# A nanobody against the Sphingomonas head-tail joining protein

The target is the head-tail joining protein from Sphingomonas: MGFSERRRFLVDAGFEEFGEPAEYIDVTAGTKLPVVIRRRDRDEEDRFGNVSIKSRSIIFRVRSWQVRQPQPGDLIEVSGGDLAGLYEVRPDPMLDAKGVWDCPVERRAQ

The starting nanobody, numbered sequentially rather than by an antibody scheme: QVQLVESGGGLVQPGRSLRLSCAASGYTSSIIFMAWYRQAPGKQRELVASILDDGRTNYADSVKGRFTISRDNGKNTVYLQMNSLKPEDTAVYYCNVLLADYWGQGTQVTVSS

A model of the two together, with the target as the first chain:
């Protein structure tokens, strides 16, 4: 899969500026690799009562040239910062046109 | 401080069984991911089986149906029941947790007639 060199450069710059170092754990292969993630929040609305009820879902963005195919059940460990902790990838990661995965995640204890 | 101690290896004939054990000590919290890996001479270490704290398991294709991973959550101990052993299962077997930076000595499994 190819991306224009200019588009990848811009994506990499954003991750370098705003990303958090992490480790992606492929539980099927039993491997761990360093990645950079970016947090993106997603809000939901409840239509009843005309009042916006927000529930926050955590999305981790990860470049497809670091993790080719994130899978539900894989783990992401963030070692520092506000996001420090262990997270599980939830159904379904979605790849955008820039080659970046939106990975829904759920924080695990520990 | 943190220790991983593998045991249960040995020399066996093809078609026989072995049961490996691994005790993990020095942890202050529950261990989410435990796994067995193996390394044959001249080859890279490969995952054999893994088990999560919620009971999900995963197996290498070469061992599916023959090997069973299990764990005792109360003791931070993981087991590998190896049935129908083949010569290609010959390797040093290691346990690990979340691919920690340290490994134990491993336990040798040799399958030879």
């Amino acid at each position: 899969m190819g991306f224009s060199e200019r588009r990848r450069f811009l994506v990499d710059a954003g991750f370098e500026e705003f990303g958090e170092p992490a480790e992606y754990i492929d539980v099927t292969a039993g491997t761990k690799l360093p990645v950079v993630i970016r947090r993106r929040d997603r809000d939901e609305e409840d239509r009843f009562g005309n009042v916006s009820i927000k529930s926050r879902s955590i999305i981790f963005r990860v470049r497809s040239w670091q993790v080719r195919q994130p899978q539900p059940g894989d783990l992401i460990e963030v070692s520092g910062g506000d996001l420090a902790g262990l997270y599980e990838v939830r159904p379904d990661p979605m790849l955008d046109a820039k080659g970046v995965w939106d990975c829904p995640v759920e924080r695990r204890a520990q | 401080q943190v220790q991983l101690v593998e045991s249960g290896g040995g020399l066996v004939q093809p078609g026989r069984s072995l049961r490996l054990s691994c005790a993990a000590s020095g942890y202050t919290s529950s261990i989410i991911f435990m796994a067995w890996y193996r390394q044959a001479p001249g080859k890279q270490r490969e995952l054999v089986a893994s088990i999560l704290d919620d009971g999900r398991t995963n197996y290498a294709d070469s061992v599916k149906g023959r090997f069973t991973i299990s764990r005792d959550n109360g003791k931070n101990t993981v087991y590998l029941q190896m049935n129908s052993l083949k010569p290609e299962d010959t390797a040093v077997y290691y346990c690990n947790v979340l691919l920690a930076d340290y490994w134990g000595q491993g336990t040798q499994v040799t399958v030879s007639s």

All structures and changes in binding described here are computed predictions, not measurements.

## Design 1: Phe33→Asn, Leu98→Tyr

The binder's Phe33, in CDR1, rests against target Val27, while Leu98, in CDR3, makes a backbone hydrogen bond to target Lys32. What happens with asparagine and tyrosine in their places?

Prediction: The pair is predicted to destabilize the complex greatly, so the starting design remains the incumbent. No reliable binding pose emerges to explain why.

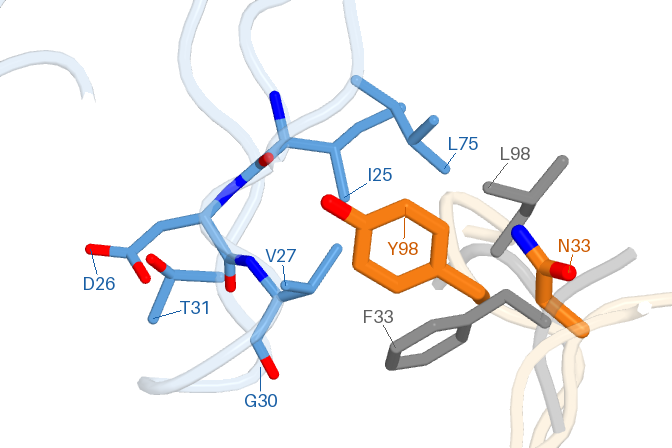
Leu98→Tyr and Phe33→Asn on the earlier pose, with old side chains gray, new ones orange, and target residues, including Ile25 and Val27, blue. Each close-up shows one of several predicted models, with close polar atoms joined by dashes; the description keeps to bonds found in a majority of the models.

## Design 2: Phe33→Thr, Arg56→Glu, Leu98→Asp

Arg56, in CDR2, pairs with target Glu88 but lies near the target's positive Arg108. What if its charge is reversed while Phe33 and Leu98 turn polar?

Prediction: A far weaker binder is expected. Its placement is uncertain, though repulsion from Glu88 and lost hydrophobic surface could both contribute.

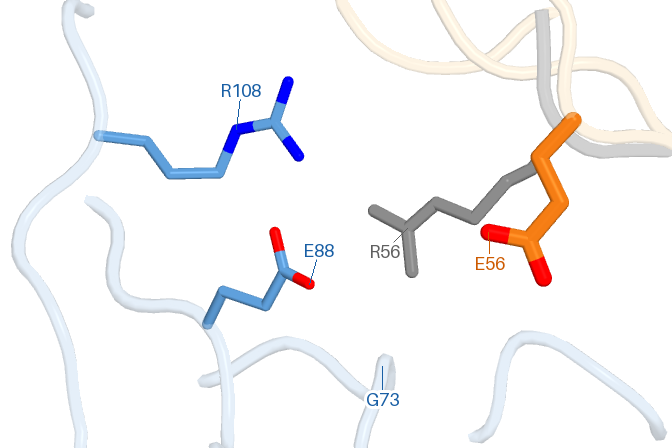
Arg56→Glu on the earlier pose, near target Glu88 and Arg108.

## Design 3: Phe33→Tyr, Ala100→Ser

Phe33 contacts target Val27, and Ala100, in CDR3, grazes target Lys32. What does adding a hydroxyl to each do?

Prediction: This design is predicted to bind more tightly and becomes the incumbent. Tyr33 keeps the packing and hydrogen-bonds to Val27's backbone, while Ser100 stays peripheral. That bond may explain the gain, although neither replacement is tested alone.

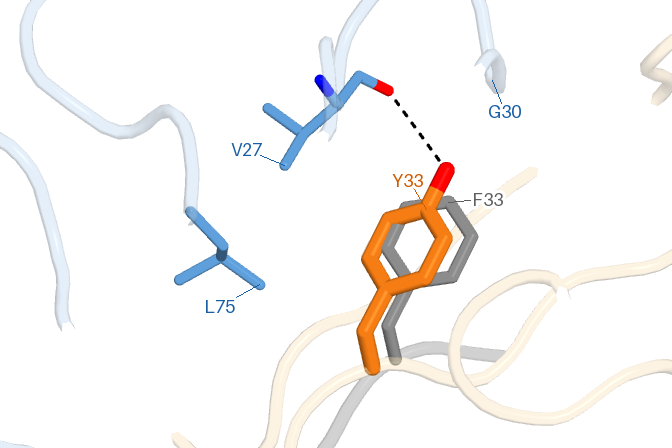
Phe33→Tyr beside target Val27, Gly30 and Leu75.

## Design 4: Tyr33→Ser, Asn58→His

Tyr33 holds target Val27, and Asn58, in CDR2, leans on target Thr28. How do serine and histidine compare?

Prediction: Together they are predicted to be strongly deleterious, leaving no dependable pose. Serine may be too short to substitute for tyrosine, but histidine could share the blame.

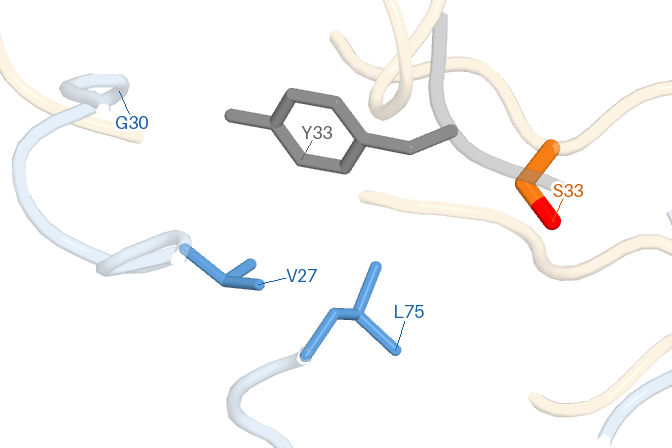
Tyr33→Ser near target Val27 and Leu75.

## Design 5: Ile32→Tyr, Arg56→Tyr

Ile32, in CDR1, lies against target Leu86 and Arg108, and Arg56 pairs with target Glu88. What follows from tyrosine at both?

Prediction: Much weaker binding is expected, and the pose is unresolved. Crowding at position 32 or loss of the salt bridge might be responsible.

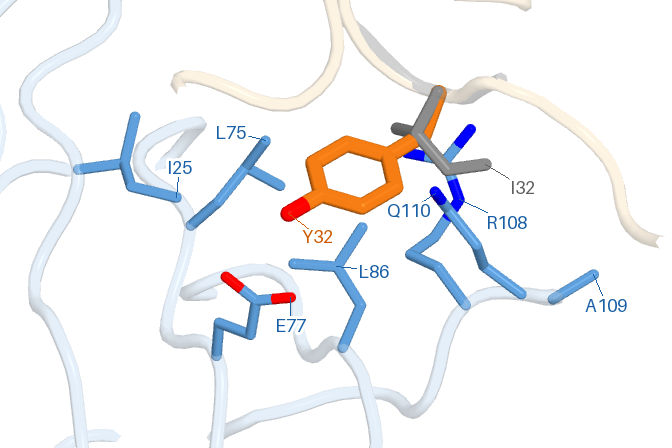
Ile32→Tyr on the earlier pose, beside target Leu86 and Arg108.

## Design 6: Ser50→Leu

Ser50, in CDR2, only brushes target Val27. How does a larger, hydrophobic side chain fare?

Prediction: This single replacement is predicted to destabilize the complex severely. No convincing pose remains, perhaps because leucine lacks room.

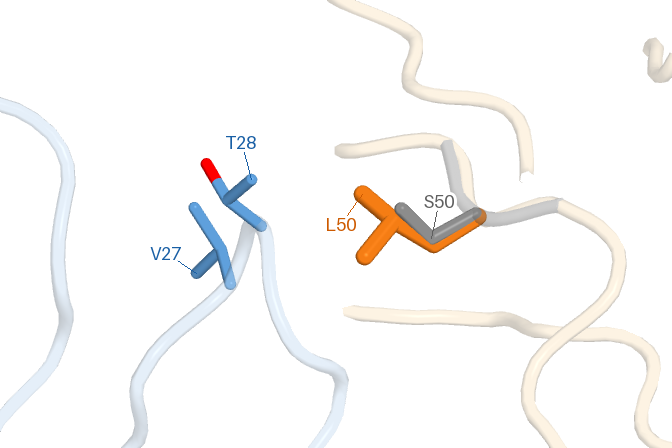
Ser50→Leu on the earlier pose, near target Val27 and Thr28.

## Design 7: Leu98→Ala

In the incumbent, Leu98 nestles against target Ile25 and Leu86, with a backbone bond to target Lys32. What does trimming it do?

Prediction: The variant is predicted to bind more weakly. Ala98 makes no lasting contact. Binder Leu99 shifts from target Thr31 to Ile25, Tyr33 loses its hydrogen bond, and Ile32 leaves target Arg108. Leucine at 98 seems to steady the wider interface.

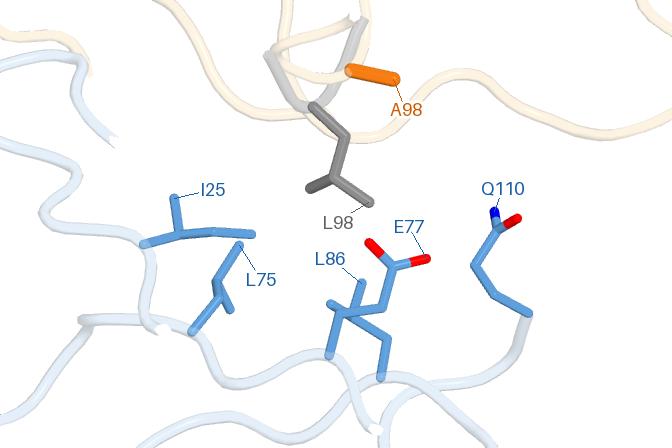
Leu98→Ala facing target Ile25 and Leu86.

## Design 8: Ser30→Gly, Leu98→Phe

Ser30, in CDR1, skims target Gln110. What if it becomes glycine while phenylalanine takes Leu98's place against target Ile25 and Leu86?

Prediction: The combination is predicted to be highly deleterious. Binder Gly30 has no steady partner, Phe98 retains only Ile25, and Ile32 loses target Arg108. The flat ring may fit less well than a branched chain.

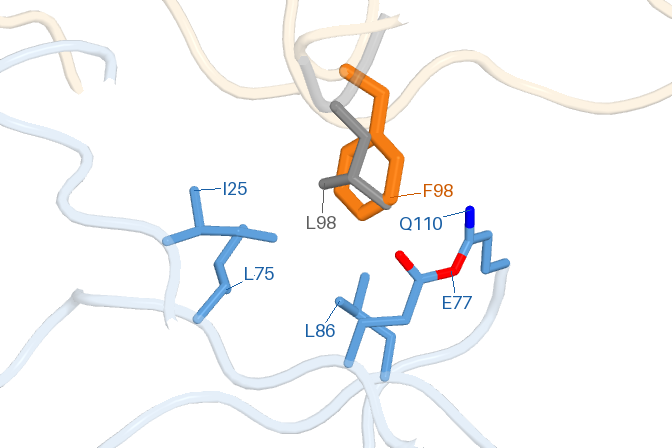
Leu98→Phe beside target Ile25 and Leu86.

## Design 9: Ile32→Glu, Arg56→Tyr, Leu98→Met

Ile32 and Leu98 share target Leu86, with Ile32 also meeting target Arg108, and Arg56 pairs with target Glu88. What comes of replacing all three?

Prediction: This is expected to be a much weaker binder. Without a trustworthy pose, the contacts offer no explanation.

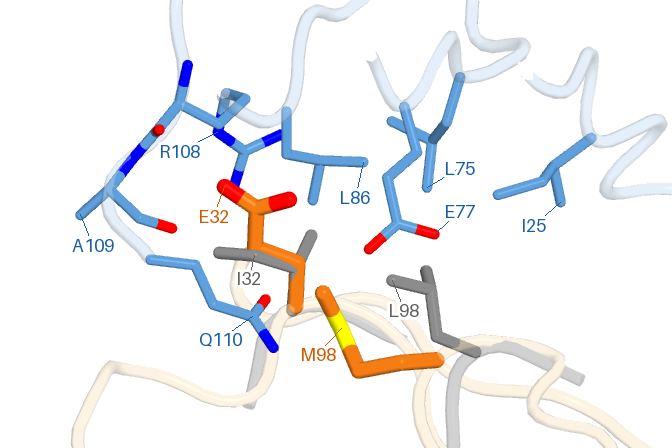
Leu98→Met and Ile32→Glu on the earlier pose, near target Ile25, Leu86 and Arg108.

## Design 10: Ile31→Thr, Ile32→Asp, Asp53→Gln

In CDR1, Ile31 has no steady contact and Ile32 touches target Leu86 and Arg108. Asp53, in CDR2, forms a salt bridge with that arginine. What if the acid moves to 32 and position 31 becomes threonine?

Prediction: The trio is predicted to stabilize the complex and is carried forward. Asp32 keeps both packing contacts and pairs with Arg108, as binder Asp54 now does, while Leu52 reaches target Leu75. Binder Thr31 stays free and Gln53 is marginal. Two acids around Arg108 plausibly outweigh the lost bridge.

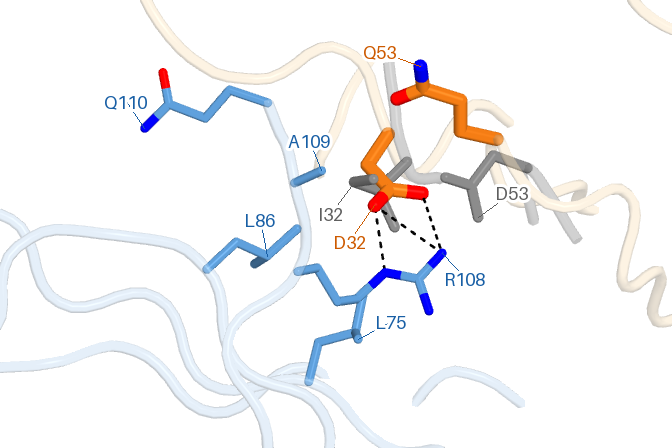
Ile32→Asp and Asp53→Gln around target Leu86 and Arg108.

## Design 11: Asp32→Ile

Asp32 touches target Leu86 and pairs with target Arg108. What does restoring isoleucine alone do?

Prediction: Binding is predicted to be far weaker. Ile32 still touches both residues, but neither salt bridge to Arg108 survives, and Tyr33 and Leu52 lose target Leu75. Aspartate's charge apparently helps seat both loops.

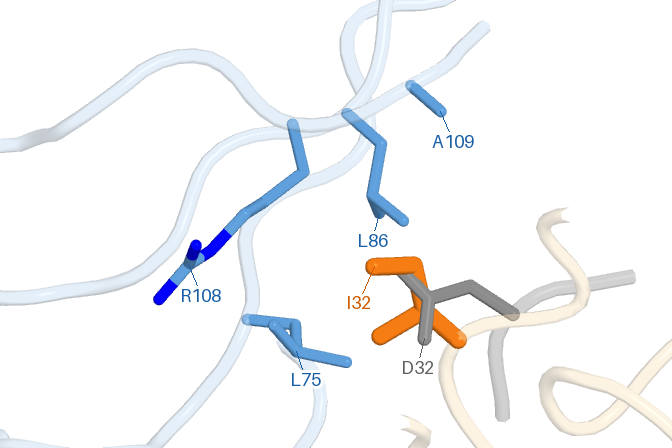
Asp32→Ile near target Leu75, Leu86 and Arg108.

## Design 12: Tyr33→Met, Asp54→Asn

Tyr33 spans target Val27 and Leu75. Asp54, in CDR2, pairs with target Arg108 but sits near the target's negative Glu88. How do a flexible chain and a neutral amide fare?

Prediction: A large destabilization is predicted. Both new residues make only glancing contact, and Leu52 and Asn58 lose their packing. Any relief from Glu88 seems too small to repay these losses.

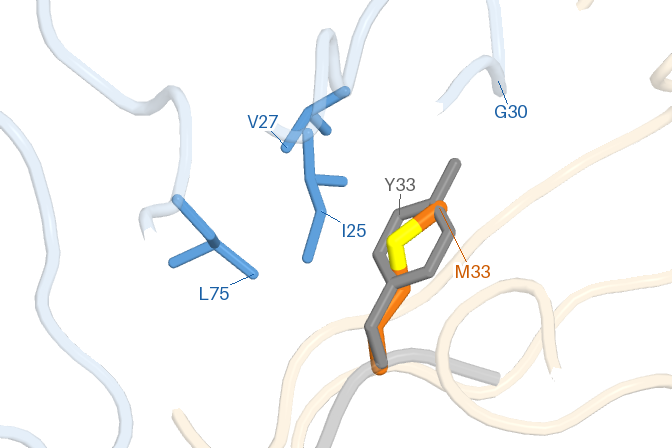
Tyr33→Met near target Ile25, Val27 and Leu75.

## Design 13: Leu99→Val

Leu99, in CDR3, runs along target Gly30, Thr31 and Lys32, with a backbone hydrogen bond to the last. What happens with one carbon fewer?

Prediction: Valine is predicted to be beneficial and joins the incumbent. Those contacts persist, while Ser30 gains a backbone bond to target Gln110, Tyr33 reaches target Ile25, and framework Tyr37 settles against target Gly30. The shorter chain may allow a closer fit.

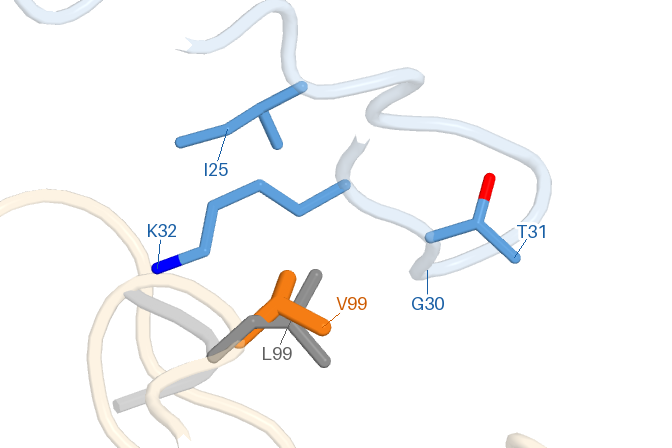
Leu99→Val alongside target Gly30, Thr31 and Lys32.

## Design 14: Thr31→Phe, Tyr33→Phe, Val99→Leu

Binder Thr31 has no steady partner, Tyr33 covers target Ile25, Val27 and Leu75, and Val99 lines target residues 30–32. What do two phenylalanines and a leucine bring?

Prediction: The design is predicted to bind much more weakly. Phe31 finds no partner, Phe33 keeps only its Val27 packing, and Leu99 holds only target Lys32. Both the missing hydroxyl and the longer chain probably matter.

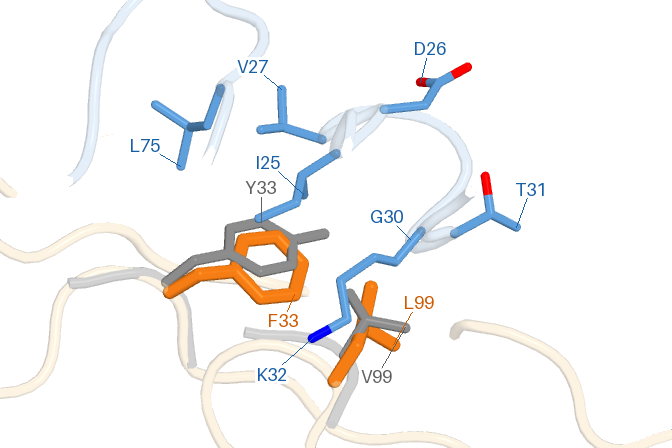
Val99→Leu and Tyr33→Phe near target Val27 and Lys32.

## Design 15: Asp32→Ile, Gln53→Asp, Val99→Leu

Asp32 pairs with target Arg108, which Gln53 hardly reaches, and Val99 bonds to target Lys32. What if all three revert?

Prediction: A far less stable complex is expected. Asp53 takes over the salt bridge and Asn58 bonds to target Val27, but Leu99 nearly disengages and Tyr33 loses target Ile25 and Leu75. The new bonds apparently cannot offset the lost packing.

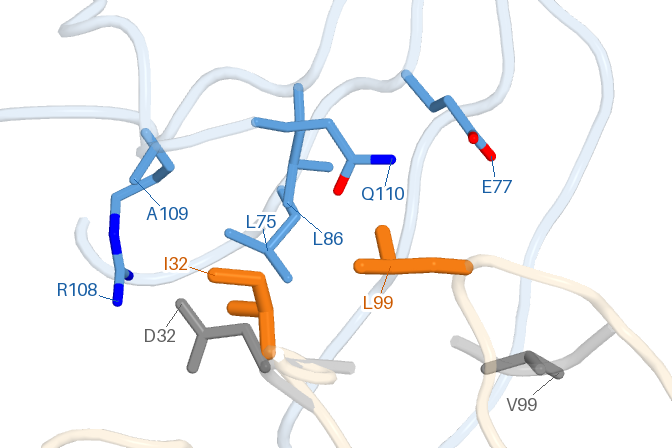
Val99→Leu and Asp32→Ile, with the old binder laid onto the new pose, near target Leu86 and Arg108.

## Design 16: Leu98→Lys

Leu98 contacts target Ile25 and Leu86, with target Glu77 nearby. What does a positive charge do here?

Prediction: Lysine is predicted to be severely deleterious, and no credible pose is found. Burying a charge between hydrophobic residues is the likely cost.

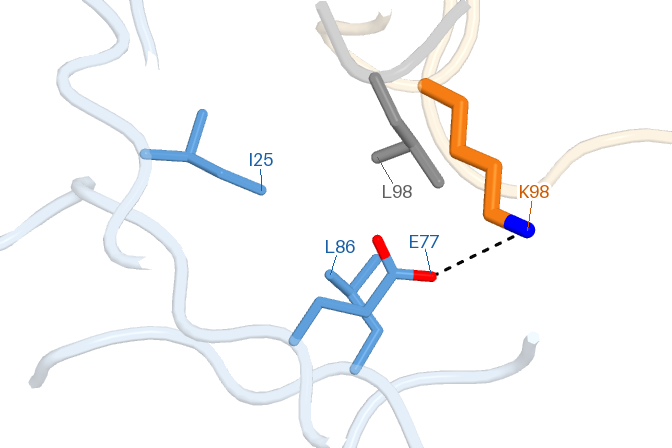
Leu98→Lys among target Ile25, Glu77 and Leu86.

## Design 17: Tyr33→Phe, Gln53→Asp, Ser100→Gly

Tyr33 hydrogen-bonds to target Val27, while Gln53 and Ser100 lightly touch target Arg108 and Lys32, respectively. What comes of removing two hydroxyls and adding an acid?

Prediction: The result is expected to be a far weaker binder. The pose is too uncertain to assign a cause, though the lost tyrosine bond is a candidate.

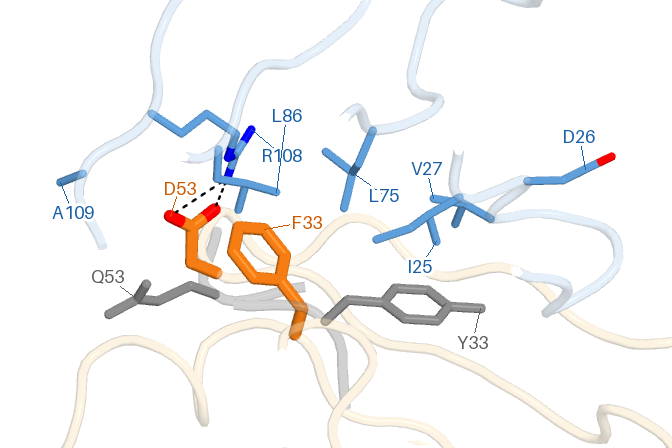
Tyr33→Phe and Gln53→Asp near target Val27 and Arg108.

## What this target wants

Design 13 is the best overall and is predicted to bind far more tightly than the start. It carries Ile31→Thr, Ile32→Asp, Phe33→Tyr, Asp53→Gln, Leu99→Val and Ala100→Ser.

Its sequence: QVQLVESGGGLVQPGRSLRLSCAASGYTSSTDYMAWYRQAPGKQRELVASILQDGRTNYADSVKGRFTISRDNGKNTVYLQMNSLKPEDTAVYYCNVLVSDYWGQGTQVTVSS

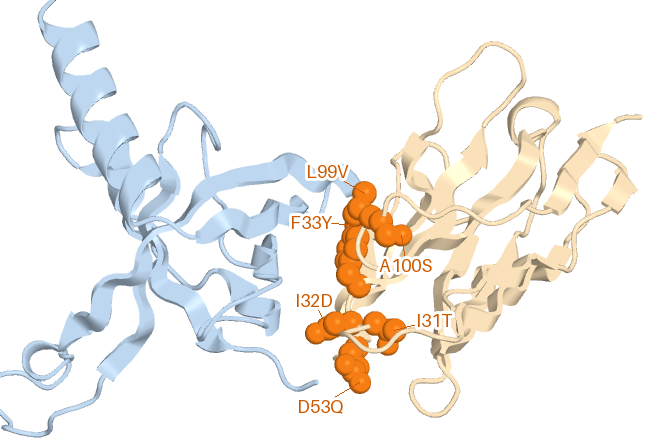
The final complex, with the target pale blue, the binder pale orange, and side chains that differ from the start as orange spheres.

The predictions favor a hydrophobic center of Tyr33, Leu52 and Leu98 over target Ile25, Val27, Leu75 and Leu86, with the tyrosine also bonding to Val27's backbone. Beside it, they favor aspartates at 32 and 54 facing target Arg108, with Arg56 retained opposite target Glu88. Along target residues 30–32, compact valine at 99 is preferred to leucine, and positions 98 and 99 both make backbone bonds to target Lys32.

Single replacements argue against leucine's bulk at 50, alanine or lysine at 98, and giving up the acid at 32. Designs that replace Tyr33 or Arg56, or put glutamate at 32, are also predicted to bind much more weakly, although each includes other changes.